# Editing a nanobody against octopus Regulator of G-protein signaling 1-like

The target is Regulator of G-protein signaling 1-like, from octopus: MANPKSWGQSFEFLIRSEDGVKLFKQYLKSQFCDENLDFWLAVENFRDNVDDDELAKQAGIIVKTYVSKKATRAVNLKAPNRERTVKAVEANAHRNVFDDAQKEIYDFMQRDPYVRFLKSEQYANACA

The starting nanobody, numbered sequentially along its chain: QVQLVESGGGLVQPGGSLRLSCAASGFDAFGGRVGWYRQAPGKQRELVARFVLRLFIKYADSVKGRFTISGDNAKNTVYLQMNSLKPEDTAVYYCNALDRRYSRGYEGDDYWGQGTQVTVSS

This is the structural model for those sequences.
């Protein structure tokens, strides 16, 4: 059962809710900037759902899609963290290899698009 | 504090159905990883079905098409619908959840229920 008002209490409630993520993604897509959320979700799946023998392959896909300088859907990650993450994946793609990058993207979304989302018609309509 | 309580196990004939429930308290069962594992006598515990954020679902190959994991957020409860049961499904079924009280989710306590016995016999 969706609880839209709880999503305004904290970003954690929004991003940990299936219905919340769906609505937030729709909002971000209307702003042409849903790659940060998609990266965050991909890392959650990578950490908890990818088998050990697939970690290197899946980490490579995440880097190519979201993290590298030439990524096809590059996220809002600052150069030092981006460079560290790419090097760490190349050295050893363990389950926590994206944790620092994921934290930076979480913090970015919490400060910027989340605040705008809470002022959006999409959120207002969900709370009505 | 944190508690997982399984129910719904029992004795059933081959081809029958059972629905297992796992009621969680003390944390949000659906904000991280939660699911079902089973252990038959003399065997290793194995994954049956798992949610990650209710967005990513994984089933063991041996149960795919017969078992369905689902949840009720209002009751903070995870279910396992088991159809077309076979003697090989006989096991103790455990609910497992990773408690992610903090937003980054990379650390947390792994909790297990006490288990519920499922016995499939002709």
């Amino acid at each position: 059962m969706a609880n839209p008002k709880s999503w305004g209490q904290s970003f954690e409630f929004l991003i940990r809710s299936e219905d919340g993520v769906k609505l937030f993604k729709q909002y971000l897509k209307s702003q042409f900037c849903d790659e940060n959320l998609d990266f965050w979700l991909a890392v959650e799946n990578f950490r908890d759902n990818v088998d050990d023998d697939e970690l290197a392959k899946q980490a490579g896909i995440i880097v190519k899609t979201y993290v590298s300088k030439k990524a096809t859907r590059a996220v809002n990650l600052k150069a030092p963290n981006r460079e560290r993450t790419v090097k760490a994946v190349e050295a050893n793609a363990h389950r926590n290899v994206f944790d620092d990058a994921q934290k930076e993207i979480y913090d970015f979304m919490q400060r910027d698009p989340y605040v705008r989302f809470l002022k959006s018609e999409q959120y207002a309509n969900a709370c009505a | 504090q944190v508690q997982l309580v399984e129910s719904g196990g029992g004795l059933v004939q081959p081809g029958g159905s059972l629905r297992l429930s796992c009621a969680a308290s003390g944390f949000d069962a659906f904000g991280g990883r939660v699911g079902w594992y089973r252990q038959a006598p003399g065997k290793q515990r194995e994954l049956v079905a798992r949610f990650v954020l209710r967005l990513f679902i994984k089933y063991a190959d041996s149960v795919k098409g017969r078992f369905t994991i689902s949840g009720d957020n209002a009751k903070n409860t995870v279910y396992l619908q088991m159809n077309s049961l076979k003697p090989e499904d006989t096991a103790v079924y455990y609910c497992n959840a990773l408690d992610r009280r903090y937003s980054r989710g990379y650390e947390g306590d792994d909790y297990w229920g006490q288990g519920t016995q499922v016995t499939v016999s002709s």

Nothing here is measured: every structure and every outcome is a computed prediction.

## I57T

Does I57T improve predicted binding to the target? Yes, and it is carried forward. Neither isoleucine nor threonine at this CDR2 position stays in contact with the target. Next door, binder K58 gains a hydrogen bond to the backbone of target N49, while binder R100 loses its backbone hydrogen bond to target R16 and binder R104 its salt bridge with target D107. This mixed exchange doesn't clearly explain the gain.

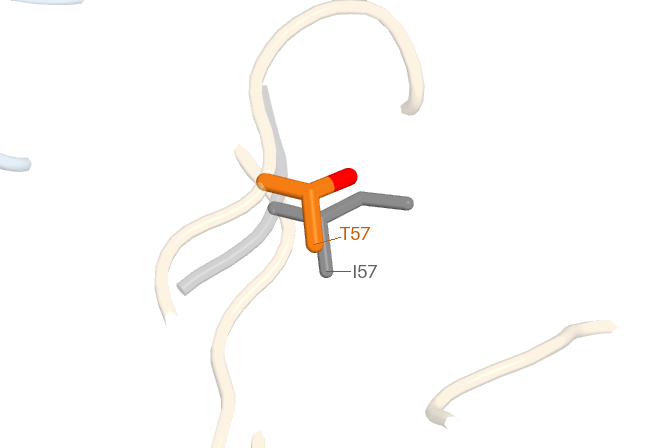
I57T, with the old side chain gray and the new one orange; target residues, blue in close-ups, are too distant to appear here. Here and below, any dashes link polar atoms that lie close in one sampled model; the text goes by what most predictions agree on, which may be fewer bonds.

## Y106L

Would Y106L strengthen the binder's modelled grip? No, it stays roughly where it was, so tyrosine remains. Binder Y106, in CDR3, rests against target R47 and D99 and hydrogen-bonds to the latter's backbone. Leucine only grazes target D99, which suggests that the tyrosine's contacts contribute little in this design.

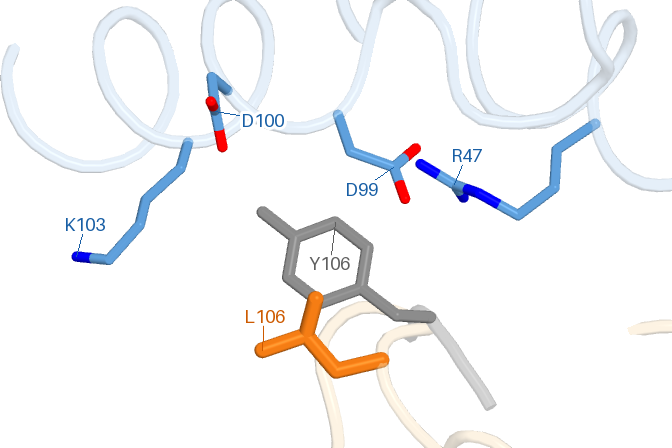
Y106L beside target R47, D99, D100 and K103.

## R50K

Would R50K give us a better binder than the best design so far? No, it is predicted to give a worse one. Binder R50, in CDR2, hydrogen-bonds to target N49. Lysine lies against N49 and bonds to the backbone of target D48 instead. The charge is unchanged, so arginine's reach or its broad hydrogen-bonding tip may be what counts.

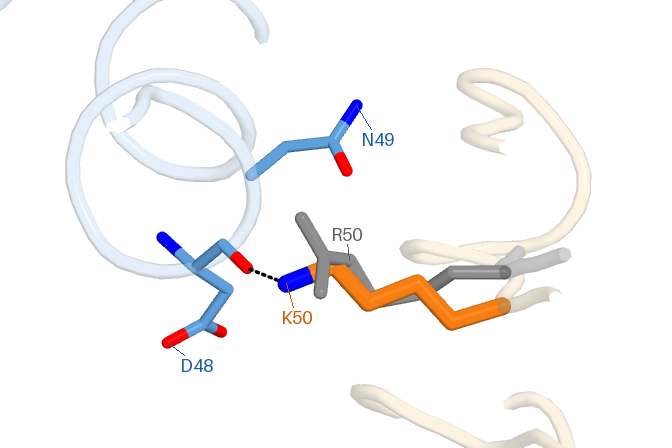
R50K with target D48 and N49.

## L53N

Does L53N improve computed binding? No, it makes it far worse. Binder L53, in CDR2, nestles against target R16, W40 and E44. With asparagine, the binder cannot be placed reliably, so there are no new contacts to compare. A polar amide is probably a poor substitute for leucine against a tryptophan ring and the carbon stems of charged side chains.

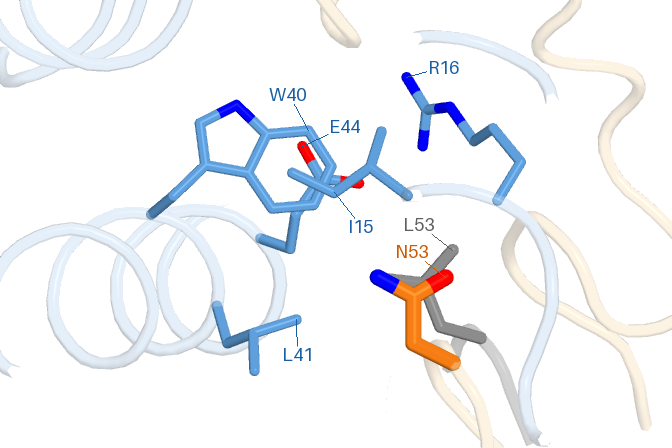
L53N among target I15, R16, W40, L41 and E44.

## R54Y

Would R54Y tighten the hold on the target? No, the predicted hold weakens. Binder R54, in CDR2, leans on target E18. Tyrosine touches both E18 and its neighbour S17, but binder K58 loses its bond to the backbone of target N49. That loss, or the removal of a positive charge beside a glutamate, may outweigh the added contact.

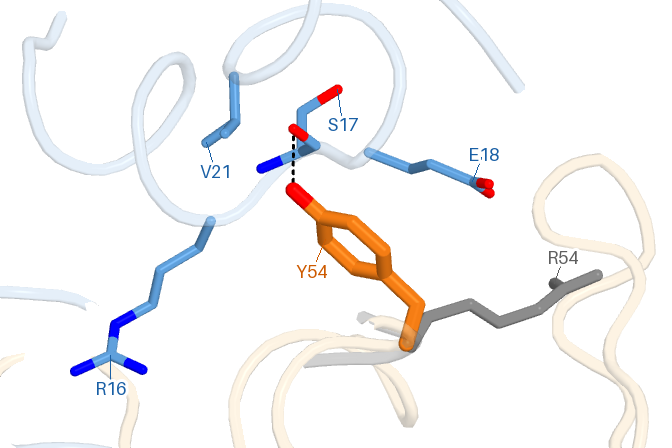
R54Y near target R16, S17, E18 and V21.

## Y106G

Would choosing Y106G give us a better binder? No, the prediction is an equivalent one, and the edit is not kept. Glycine gives up the tyrosine's contacts with target R47 and D99 and makes no lasting ones of its own. Even the whole side chain seems dispensable at this stage.

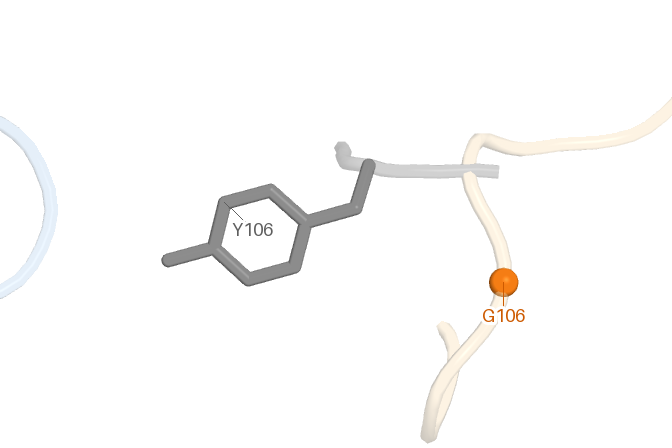
Y106G, with the old binder laid onto the new pose and no target residue near enough to draw.

## F56Y

Does F56Y improve binding? No, predicted binding gets worse. Binder F56, in CDR2, lies against target L41 and N45, and tyrosine keeps the same partners. The contacts don't explain the drop, though an added hydroxyl can be costly if it is shielded from water without a hydrogen bond.

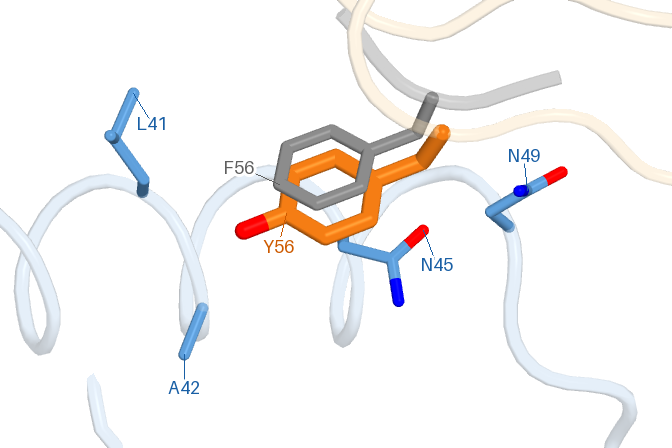
F56Y with target L41, A42, N45 and N49.

## Y106I

Would Y106I strengthen the grip? No, modelled binding is about the same, and tyrosine stays. Isoleucine finds no stable partner in place of target R47 and D99. Like leucine and glycine, it suggests that the best design so far depends little on this CDR3 side chain.

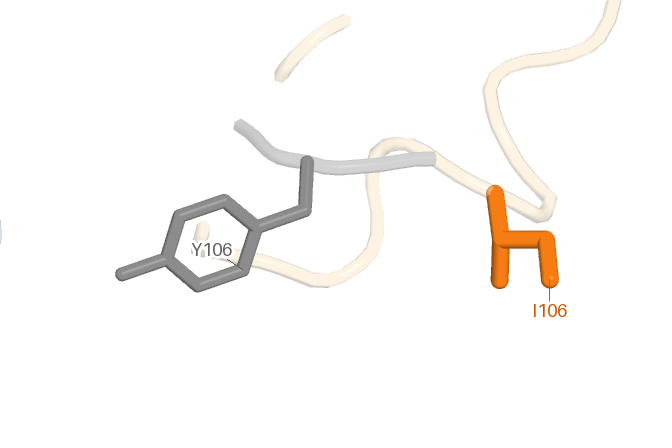
Y106I, with the old binder overlaid on the new pose and no target residue in range.

## G108S

Would G108S give us a better binder than we have now? Yes, by prediction, and it joins I57T. Neither residue at this CDR3 position holds on to the target, but contacts change around it. Binder D99 gains a salt bridge with target R16, and binder R100 regains its backbone bond to R16 and adds a salt bridge with target E44. Meanwhile, binder L53 stops resting on target R16, and binder Y106 on target D99. Serine is less flexible than glycine and may favor a loop shape that pairs these charges.

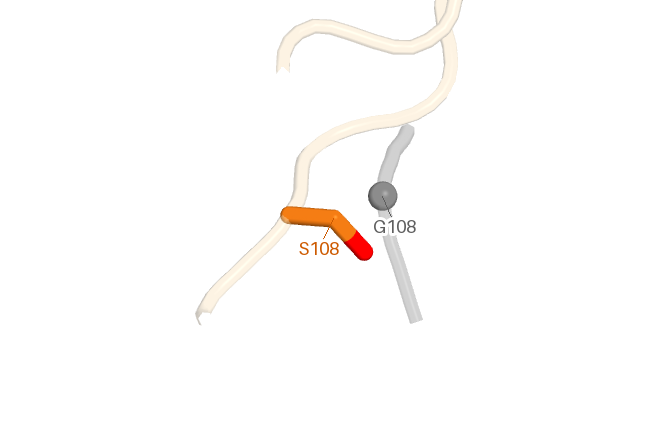
G108S, with no target residue close enough to show.

## D99Q

Does D99Q improve binding to the target? No, it worsens predicted binding. Binder D99, in CDR3, trades its salt bridge with target R16 for glutamine's hydrogen bond, so the negative charge probably matters. Binder L55 also shifts from target E18 to L41, and binder S103 loses a backbone hydrogen bond to target E12.

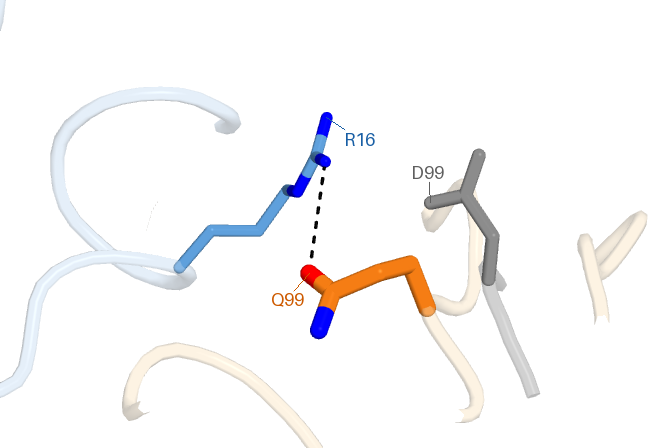
D99Q beside target R16.

## R50S

Would R50S firm up the grip? No, the computed grip is far weaker. Binder R50 now hydrogen-bonds to both target N49 and the backbone of target D48, whereas serine reaches only N49. Binder R33 loses its salt bridge with D48 and binder Y106 a hydrogen bond to target Q102, although binder Y102 gains contact with target I15. Taken with lysine, this suggests that the site favors arginine's combination of length and hydrogen-bonding geometry.

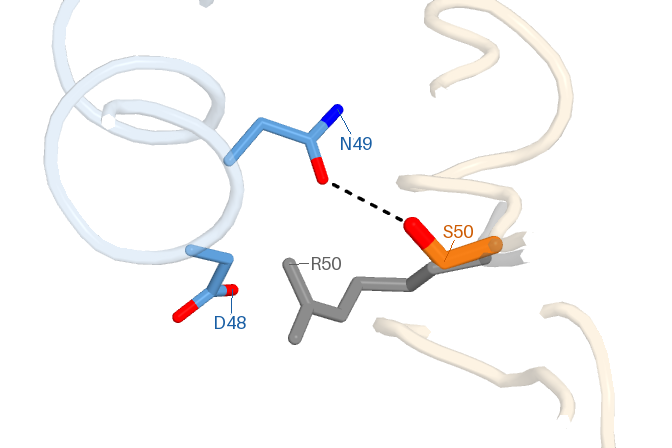
R50S with target D48 and N49.

## V52T

Would ordering V52T get us a better binder? Yes, a better one is predicted, and the edit is kept. Binder V52, in CDR2, sits against target E44 and D48. Threonine preserves that fit and adds hydrogen bonds to target D48 and N49, though binder Y102 stops resting on target E12. A hydroxyl on a side chain of nearly the same shape seems well suited to this polar patch.

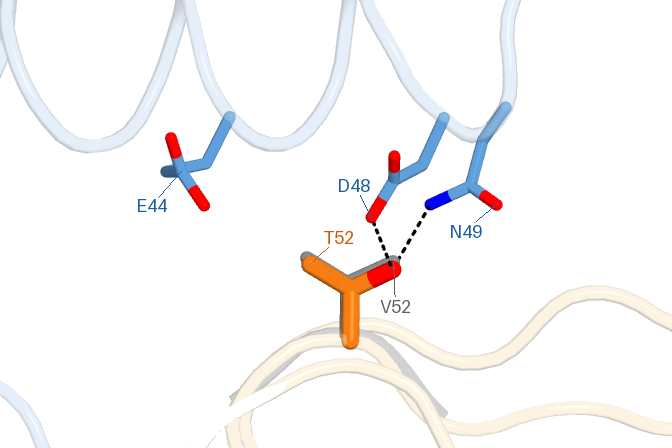
V52T with target E44, D48 and N49.

## F56T

Does F56T improve modelled binding? No, it makes it much worse. The binder's ring covers target L41 and N45, while threonine touches target N49 instead. Binder T52 loses its contact with target E44 and its hydrogen bond to target D48, and binder G31 its backbone bond to target R16. Since tyrosine also falls short, this position appears to want a large, wholly nonpolar side chain.

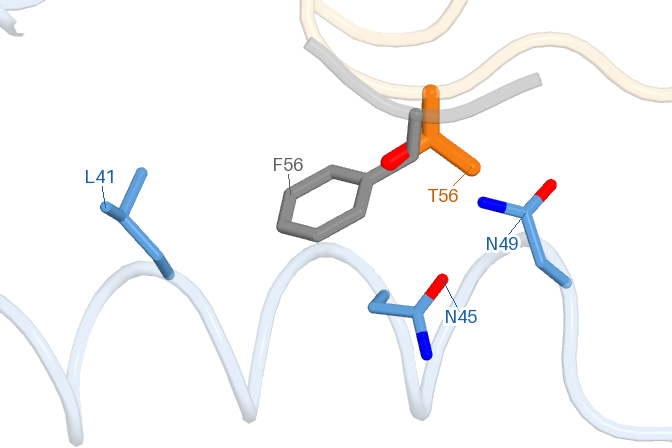
F56T near target L41, N45 and N49.

## L53S

Would L53S strengthen the binder's hold? No, it is expected to weaken it. Binder L53 now presses against target W40 and E44, but serine only brushes target E18 and E44, and binder G31 loses its backbone bond to target R16. As with asparagine, the likely cost is the loss of a hydrophobic partner for W40.

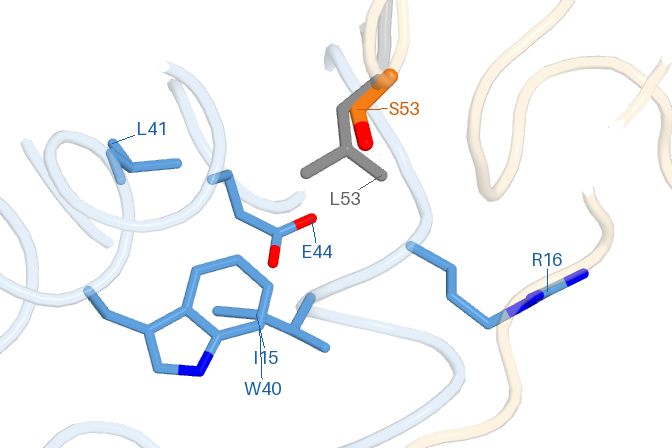
L53S among target I15, R16, W40, L41 and E44.

## Y106Q

Would Y106Q yield a better binder than the best design so far? No, the prediction is a far worse one. Binder Y106 has changed partners since the earlier trials at this position: it now hydrogen-bonds to target W40 and lies against target Q102 and K103. Glutamine keeps none of this. Binder D99 also loses its salt bridge with target R16, and binder L55 leaves target E18 and V21. New contacts from binder L53 to target R16 and binder N73 to target E18 don't compensate. A once tolerant position can evidently become important after edits elsewhere.

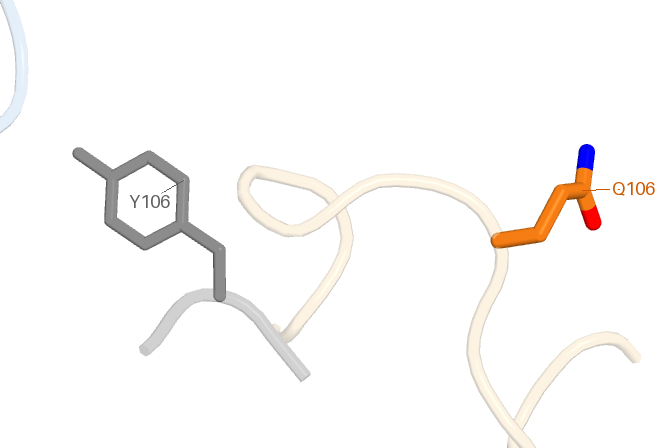
Y106Q, with the old binder superimposed on the new pose and no target residue near enough to appear.

## R33Y

Does R33Y improve binding? No, computed binding is worse. Binder R33, in CDR1, touches target D48 and forms a salt bridge with it. Tyrosine keeps the touch but has no charge to offer, which probably costs more than binder Y102 recovers by settling back against target E12.

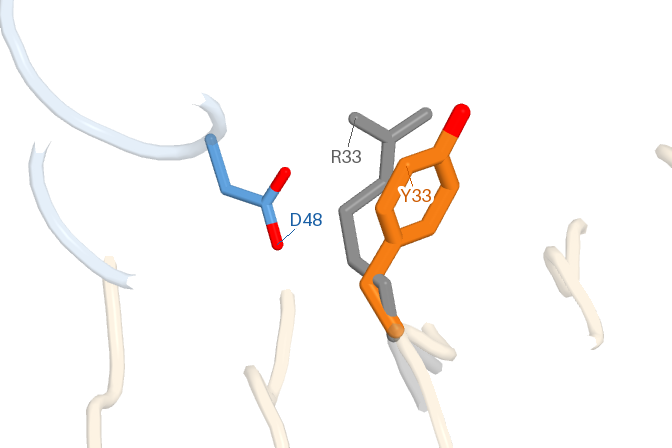
R33Y beside target D48.

## The resulting design

The best design overall combines I57T, G108S and V52T. It is predicted to bind far better than the starting nanobody, with a confidently modelled interface.

Its sequence is: QVQLVESGGGLVQPGGSLRLSCAASGFDAFGGRVGWYRQAPGKQRELVARFTLRLFTKYADSVKGRFTISGDNAKNTVYLQMNSLKPEDTAVYYCNALDRRYSRGYESDDYWGQGTQVTVSS

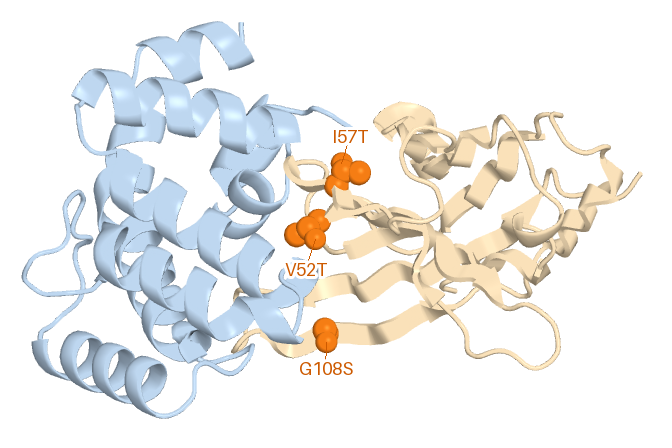
The whole final complex, with the target pale blue, the binder pale orange and the side chains that differ from the start as orange spheres.

What, then, does this target want from a binder? The predictions favor hydrophobic side chains in CDR2, with leucine at 53 against target W40 and phenylalanine at 56 against target L41. Around target D48 and N49, they favor arginines at binder 33 and 50 and a small hydrogen-bonding threonine at 52. Arginine at binder 54 suits target E18, and binder K58 pairs with target D51, though no trial tests that lysine.

In CDR3, they favor a negative charge at binder 99 facing target R16 and, in the final arrangement, tyrosine at binder 106. Binder R100 bridges to target E44 and D48, and binder Y102 lies among target I15, R16, W40 and E44, but both are untested. Threonine at binder 57 and serine at 108 appear to help indirectly.

The predictions argue against making the hydrophobic positions smaller or more polar, removing charges that face opposite ones, and assuming that a swap as mild as R50K or F56Y costs nothing.